Biochemist: The target is a pentapeptide MXKDX repeat protein from the Sinorhizobium/Ensifer group, or possibly one domain of it, and the binder is a 93-residue minibinder.

Target sequence: MLKTMLTAAALFVAATPPAFALSDIVCDQSNMSKLEKDVKSIKDEMKKDYANKELAMAKDALASNDSDKCKTHMSNAMKGNDPM

Starting design: SPEEERLAEELFRVAERIKRKWQSLSKEEKEEFKRKMMEMAKNLPPDQKRMVRYFLVENELGIGVENFMEMAEDPPVRPLLEFFRRFAEKFLN

Folding the sequences together gives this model.
């Protein structure tokens, strides 16, 4: 007796937003200082407050040598700078 | 604690559900969504209201739902879970 096996492949189509490449972000003191100046220039108070929190978390990650966490928070802070 | 970890997981799930709804909305619907959420949040304690504001900013910027919880040293998990559950029940169903 032989069982016929039917393999149903579920195809999930995910909408993929443009990827922001974390590998393009350099987590070091020089780029951190540059980002801090950009965050200070944000005019929207809610976005500025948010970006300052992300910047603080990036600075903590830099001090802890956690490069992946640092780049992630730098990327998030950069988004708060309202690039057009 | 094991209870807080479970509540945090539930919070992420409901917040993610809300974020997916927000992503499906038109520009005008997104503005109404923000107004409704801030109106519901207006009487929350300042730390909780700030966390709701961060959630909304992250939605606007396309940042993942897991991030806003990392922004507080001691995030108010249970109050936020209760708030997002109320919002989801009222406006997502």
């Amino acid at each position: 007796m032989l069982k016929t096996m039917l393999t149903a492949a579920a195809l999930f189509v995910a909408a993929t937003p443009p990827a922001f490449a974390l590998s393009d972000i350099v987590c070091d003191q020089s780029n951190m200082s540059k980002l801090e100046k950009d965050v200070k220039s944000i005019k929207d108070e809610m976005k500025k407050d948010y970006a300052n929190k992300e910047l603080a978390m990036a600075k903590d990650a830099l001090a802890s040598n956690d490069s992946d966490k640092c780049k992630t928070h730098m990327s998030n802070a950069m988004k708060g700078n309202d690039p057009m | 604690s094991p209870e807080e970890e479970r509540l945090a997981e539930e919070l992420f799930r409901v917040a993610e559900r809300i974020k997916r709804k927000w992503q499906s909305l038109s520009k005008e619907e997104k503005e109404e969504f923000k107004r409704k959420m801030m109106e519901m949040a207006k009487n929350l304690p300042p730390d909780q209201k700030r966390m709701v504001r961060y959630f909304l900013v992250e939605n606007e910027l396309g940042i993942g739902v897991e991030n806003f919880m990392e922004m507080a040293e001691d995030p108010p998990v249970r109050p936020l879970l209760e708030f997002f559950r109320r919002f989801a029940e009222k406006f997502l169903n």

Where do the two meet?

Structural biologist: On a helical face of the target, where Tyr50 lies among Met46, Met57 and charged residues including Lys47, Asp49, Lys53, Glu54 and Lys79. The binder covers it with helix 3, helix 4 and the loop between them. All structures and outcomes here are computed, with each change judged from a predicted complex and nothing measured.

Biochemist: What does E58M/E60M do to the starting design?

Structural biologist: It makes a far poorer predicted binder, with no reliable placement on the target. In helix 3, the binder's Glu58 hydrogen-bonded to target Tyr50, and its Glu60 formed a salt bridge with target Lys47. Methionine cannot replace either interaction, but this design doesn't separate the two changes.

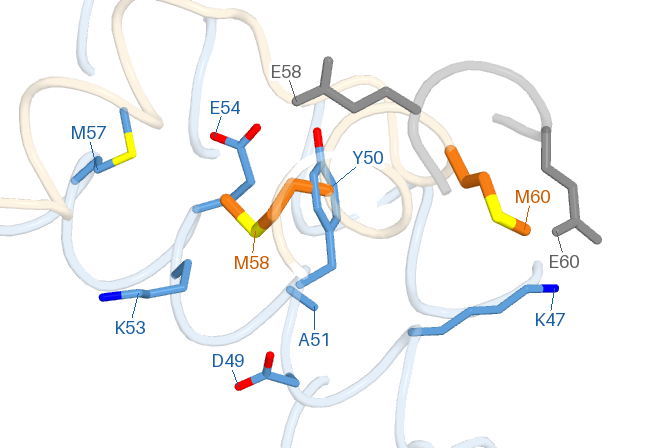
E58M/E60M laid onto the earlier pose near target Lys47, Tyr50 and Glu54, with old side chains gray, new ones orange and target residues blue. Here and below, any dashes link polar atoms that lie close in one sampled model; the text counts only contacts that most of the models share.

Biochemist: And E60D alone?

Structural biologist: It ranks about level, so the starting design remains the current lead. The shorter aspartate keeps the negative charge but has no lasting contact with target Lys47, while binder Leu61 picks up target Gly80. The salt bridge itself seems dispensable.

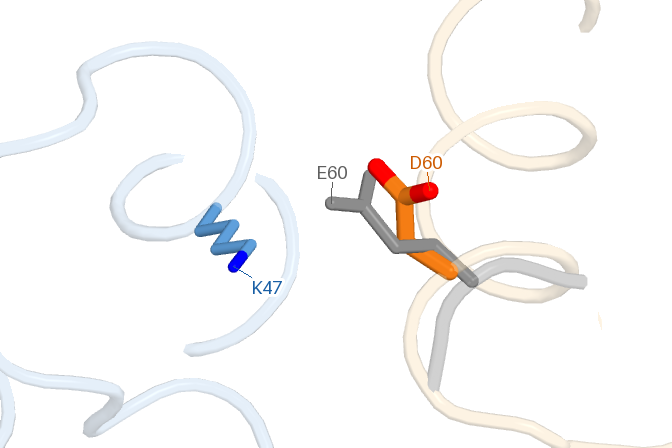
E60D beside target Lys47.

Biochemist: How does Y54N fare?

Structural biologist: It comes out far behind in the prediction, and the complex becomes uncertain. The binder's Tyr54, in helix 3, lay against target Asp49, Tyr50 and Lys53 and hydrogen-bonded to Asp49. Asparagine can form hydrogen bonds too, but probably cannot replace the ring's broad surface.

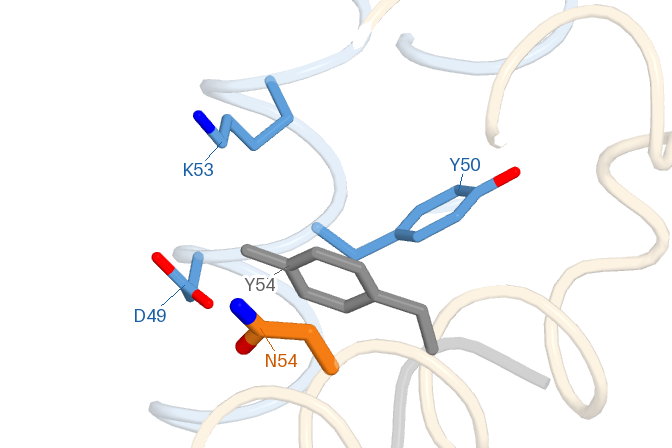
Y54N overlaid on the earlier pose, with target Asp49, Tyr50 and Lys53.

Biochemist: What about I63F/M71F?

Structural biologist: That design ranks far lower and finds no dependable pose. The binder's loop residue Ile63 nestled against target Tyr50, Asn76 and Lys79, and its Met71, in helix 4, touched Tyr50, Lys53, Glu54 and Met57. Rigid rings may crowd these spaces, though either change could be responsible.

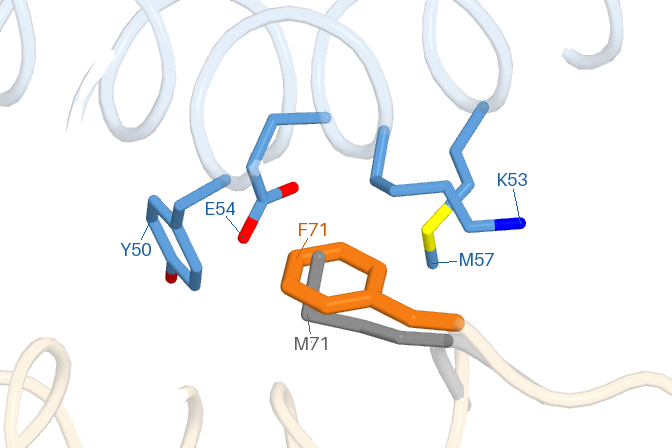
M71F placed on the earlier pose among target Tyr50, Lys53, Glu54 and Met57.

Biochemist: What happens with K30R/Y54F?

Structural biologist: It is a better predicted binder and becomes the current lead. The binder's Phe54 gives up the hydrogen bond to target Asp49 but still covers Asp49, Tyr50 and Lys53. The pose shifts, and binder Arg50 now forms a salt bridge with Asp49. Position 30, in helix 2, has no stable target contact with either side chain. Neither change can take sole credit, but the hydroxyl appears unnecessary.

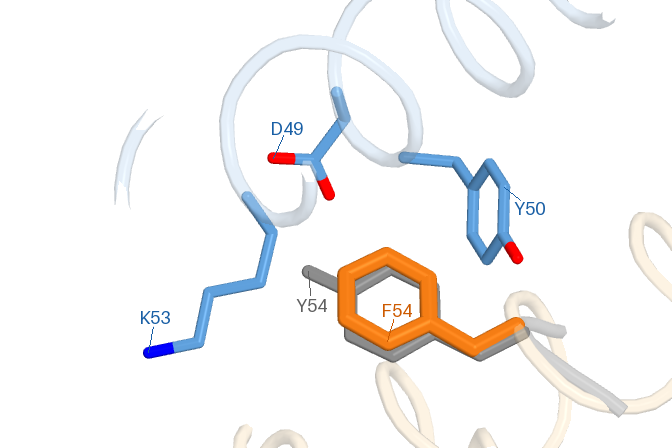
Y54F with target Asp49, Tyr50 and Lys53.

Biochemist: With those carried forward, what does E58W do?

Structural biologist: It falls far behind in the prediction, with no trustworthy docking. The binder's Glu58 rested against target Tyr50 and hydrogen-bonded to it, despite the like charge of target Glu54 nearby. Tryptophan removes that repulsion, but is probably too bulky for the space.

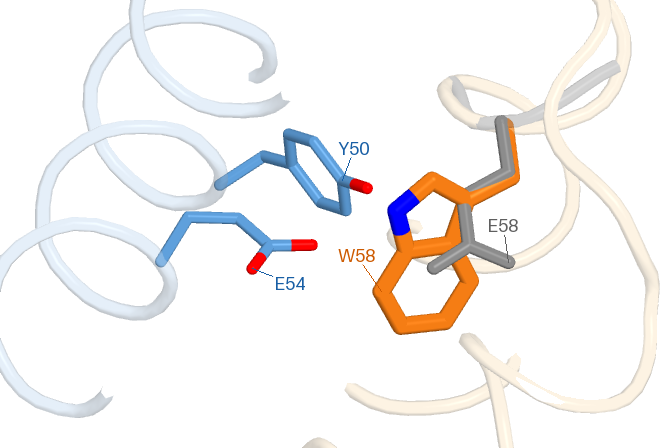
E58W superimposed on the earlier pose near target Tyr50 and Glu54.

Biochemist: And P46E?

Structural biologist: This design ranks far higher and takes over as the current lead. Binder position 46, in helix 3, makes no consistent target contact before or after. The gains are in helix 4, where Asn67 recovers a hydrogen bond to target Asn76, and Glu70 meets target Met57 and forms a salt bridge with Lys69. Replacing proline may subtly reposition the helices, but the contacts don't show how.

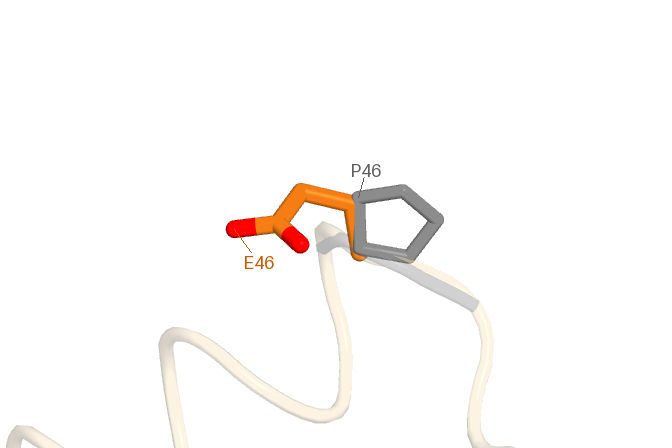
P46E with the old binder laid onto the new pose and no target residue close enough to draw.

Biochemist: What comes of adding E73K?

Structural biologist: It comes out ahead in the prediction, so the current lead now carries it too. The binder's Glu73, in helix 4, had a salt bridge with target Lys53. The new lysine holds no regular target contact, and binder Asp74 takes over that bridge. Perhaps Asp74 is the better-placed partner, although the exchange alone doesn't explain the gain.

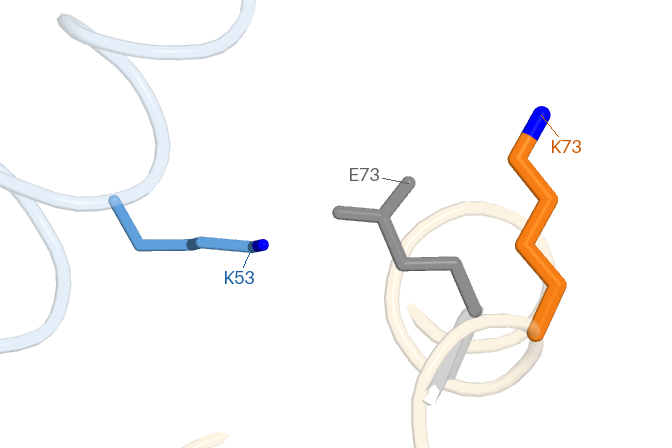
E73K near target Lys53.

Biochemist: How does E58A/E60D compare?

Structural biologist: The prediction is essentially a tie, and the current lead stays. The binder's Ala58 still touches target Tyr50, losing both the hydrogen bond and the repulsion from target Glu54, which may offset each other. Binder Glu60 by now only grazes target Lys47, so aspartate gives up little by leaving it.

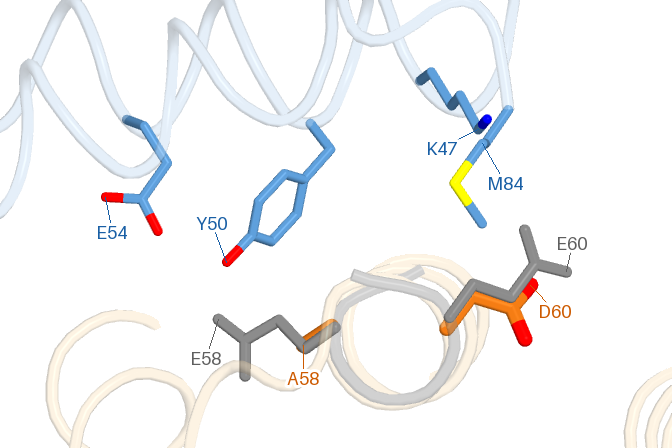
E58A/E60D with target Lys47, Tyr50, Glu54 and Met84.

Biochemist: What about L61A?

Structural biologist: That is a far poorer predicted binder. The binder's Leu61, in helix 3, leaned on target Tyr50 and Lys79, whereas alanine reaches only Lys79. This likely leaves a gap beside the tyrosine ring where there was hydrophobic contact.

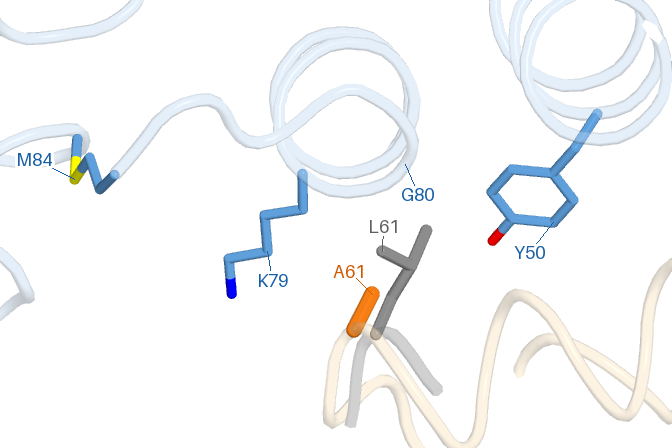
L61A with target Tyr50, Lys79, Gly80 and Met84.

Biochemist: And L61W at the same position?

Structural biologist: Its rank is about unchanged, and it isn't kept. Tryptophan retains target Tyr50 and Lys79 and extends to Lys47 and Gly80. Binder Val57 also meets Lys47, and Glu60 regains its salt bridge there. The position evidently has room, but the extra contacts bring no predicted advantage, suggesting leucine already covers what matters.

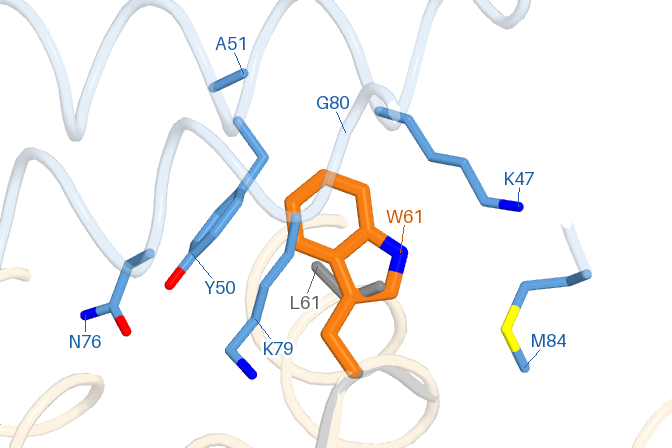
L61W among target Lys47, Tyr50, Lys79 and Gly80.

Biochemist: What does E60R do?

Structural biologist: It ranks far lower, with no well-defined complex. The binder's Glu60 made only glancing contact with target Lys47, but arginine puts a positive charge near that lysine. Since aspartate is tolerated without contact, repulsion is a likelier cause than a lost interaction.

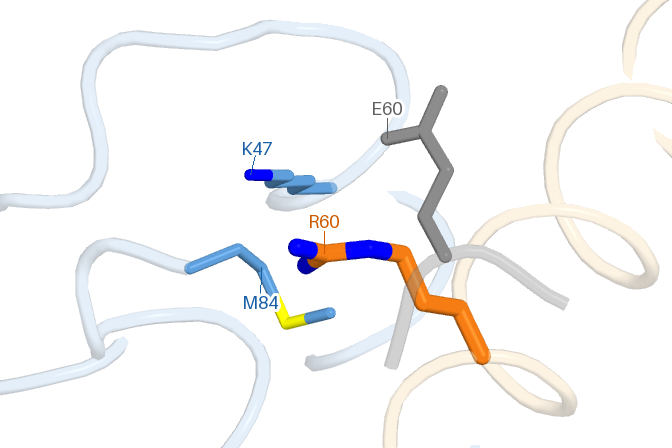
E60R laid onto the earlier pose near target Lys47 and Met84.

Biochemist: How does E70I fare?

Structural biologist: It comes out roughly even in the prediction, leaving the current lead in place. The binder's Glu70 touched target Met57, formed a salt bridge with Lys69 and hydrogen-bonded to His73. Isoleucine keeps only Met57. Its hydrophobic contact may compensate, or those polar interactions may contribute little.

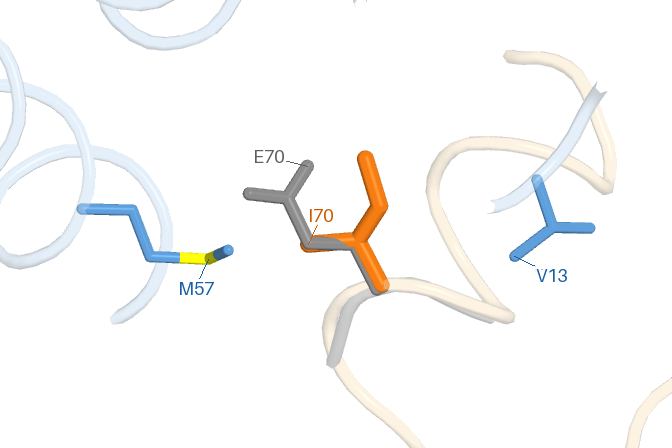
E70I with the old binder laid onto the new pose, showing target Val13 and Met57.

Biochemist: What happens with F54L?

Structural biologist: The design lands far behind in the prediction, although leucine touches the same target Asp49, Tyr50 and Lys53. Binder Arg50 settles against Asp49 and approaches the like charge of Lys53, and binder Glu58 loses its hydrogen bond to Tyr50. That bond seemed expendable earlier, so I suspect a branched side chain fits this patch less well than a flat ring.

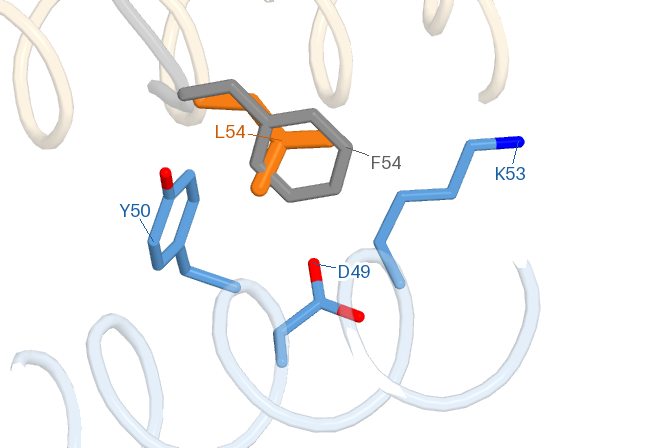
F54L against target Asp49, Tyr50 and Lys53.

Biochemist: And F54M/E60D?

Structural biologist: It is a poorer predicted binder. The binder's Met54 keeps target Asp49 and Tyr50 but misses Lys53, which also loses its salt bridge to binder Asp74 and has binder Arg50 close by. Asp60 drops the faint contact with target Lys47. As E60D was tolerated before, the missing ring is the likelier cause.

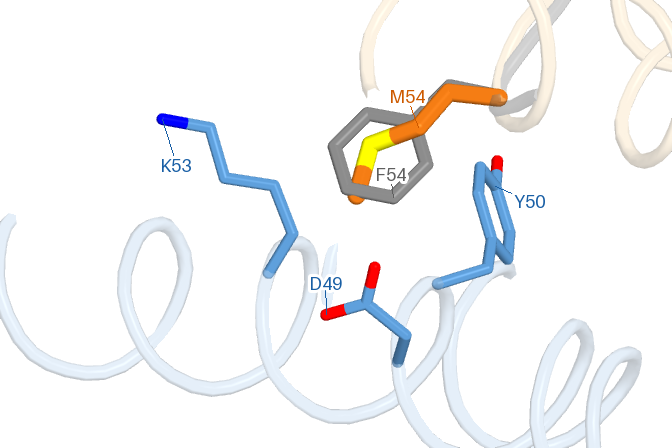
F54M beside target Asp49, Tyr50 and Lys53.

Biochemist: What about E60K?

Structural biologist: It ranks far below the current lead and cannot be placed reliably. Like arginine, lysine replaces a glutamate that just brushed target Lys47 with a long, positive side chain. The matching outcomes support charge repulsion as the explanation.

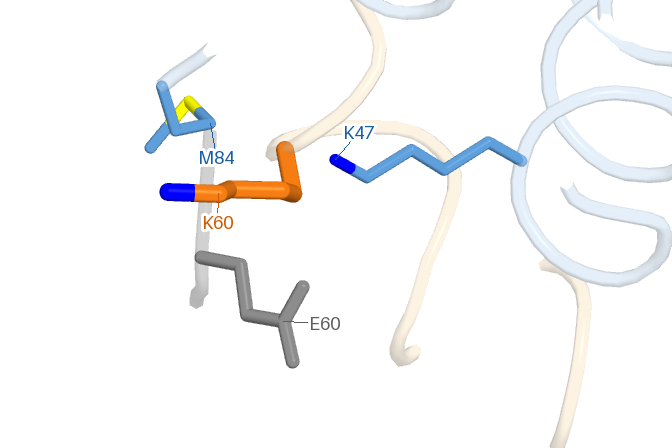
E60K overlaid on the earlier pose near target Lys47 and Met84.

Biochemist: How does R53Y/E60R do?

Structural biologist: It comes out far behind in the prediction, again without a credible pose. The binder's Arg53, in helix 3, lay along target Met46, and its Glu60 skimmed Lys47. E60R alone was enough for a drop like this, so we learn little about tyrosine at 53.

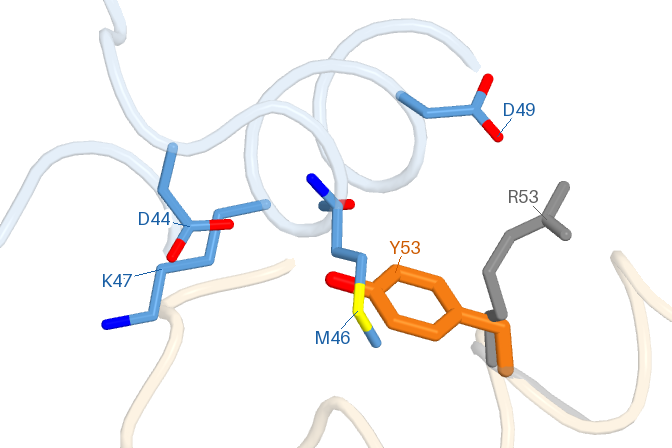
R53Y placed on the earlier pose near target Asp44, Met46, Lys47 and Asp49.

Biochemist: Which design is best overall?

Structural biologist: The one carrying K30R/P46E/Y54F/E73K. It is a far better predicted binder than the starting design, and its interface is modelled with confidence.

Final design: SPEEERLAEELFRVAERIKRKWQSLSKEEREEFKRKMMEMAKNLPEDQKRMVRFFLVENELGIGVENFMEMAKDPPVRPLLEFFRRFAEKFLN

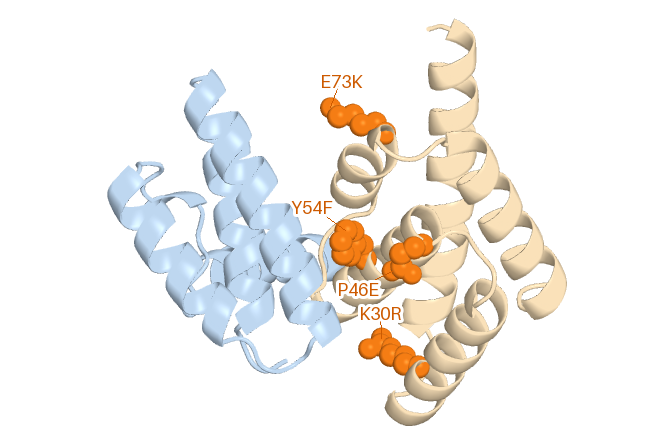
The whole final complex, with the target pale blue, the binder pale orange and side chains that differ from the start as orange spheres.

Biochemist: So what does this target want from a binder?

Structural biologist: The predictions favor enclosing target Tyr50, here with the binder's Phe54, Val57, Glu58, Leu61, Ile63 and Met71, while Asn67 hydrogen-bonds to target Tyr50, Glu54 and Asn76. They favor an aromatic ring at binder position 54 and a substantial hydrophobic side chain at 61, either leucine or tryptophan. Position 58 accepts glutamate or alanine, 60 suits an acidic residue, and 70 takes glutamate or isoleucine against target Met57.

Around that core, the binder's Arg53 lies against target Met46, its Arg50 pairs with Asp49 and its Asp74 with Lys53, though their individual importance is untested. Glu46 and Lys73 are favored too, apparently through indirect effects.

The predictions argue against losing the ring at binder position 54, shrinking 61 to alanine, putting tryptophan at 58, or using phenylalanine at both 63 and 71. They also disfavor a positive charge at 60, beside target Lys47.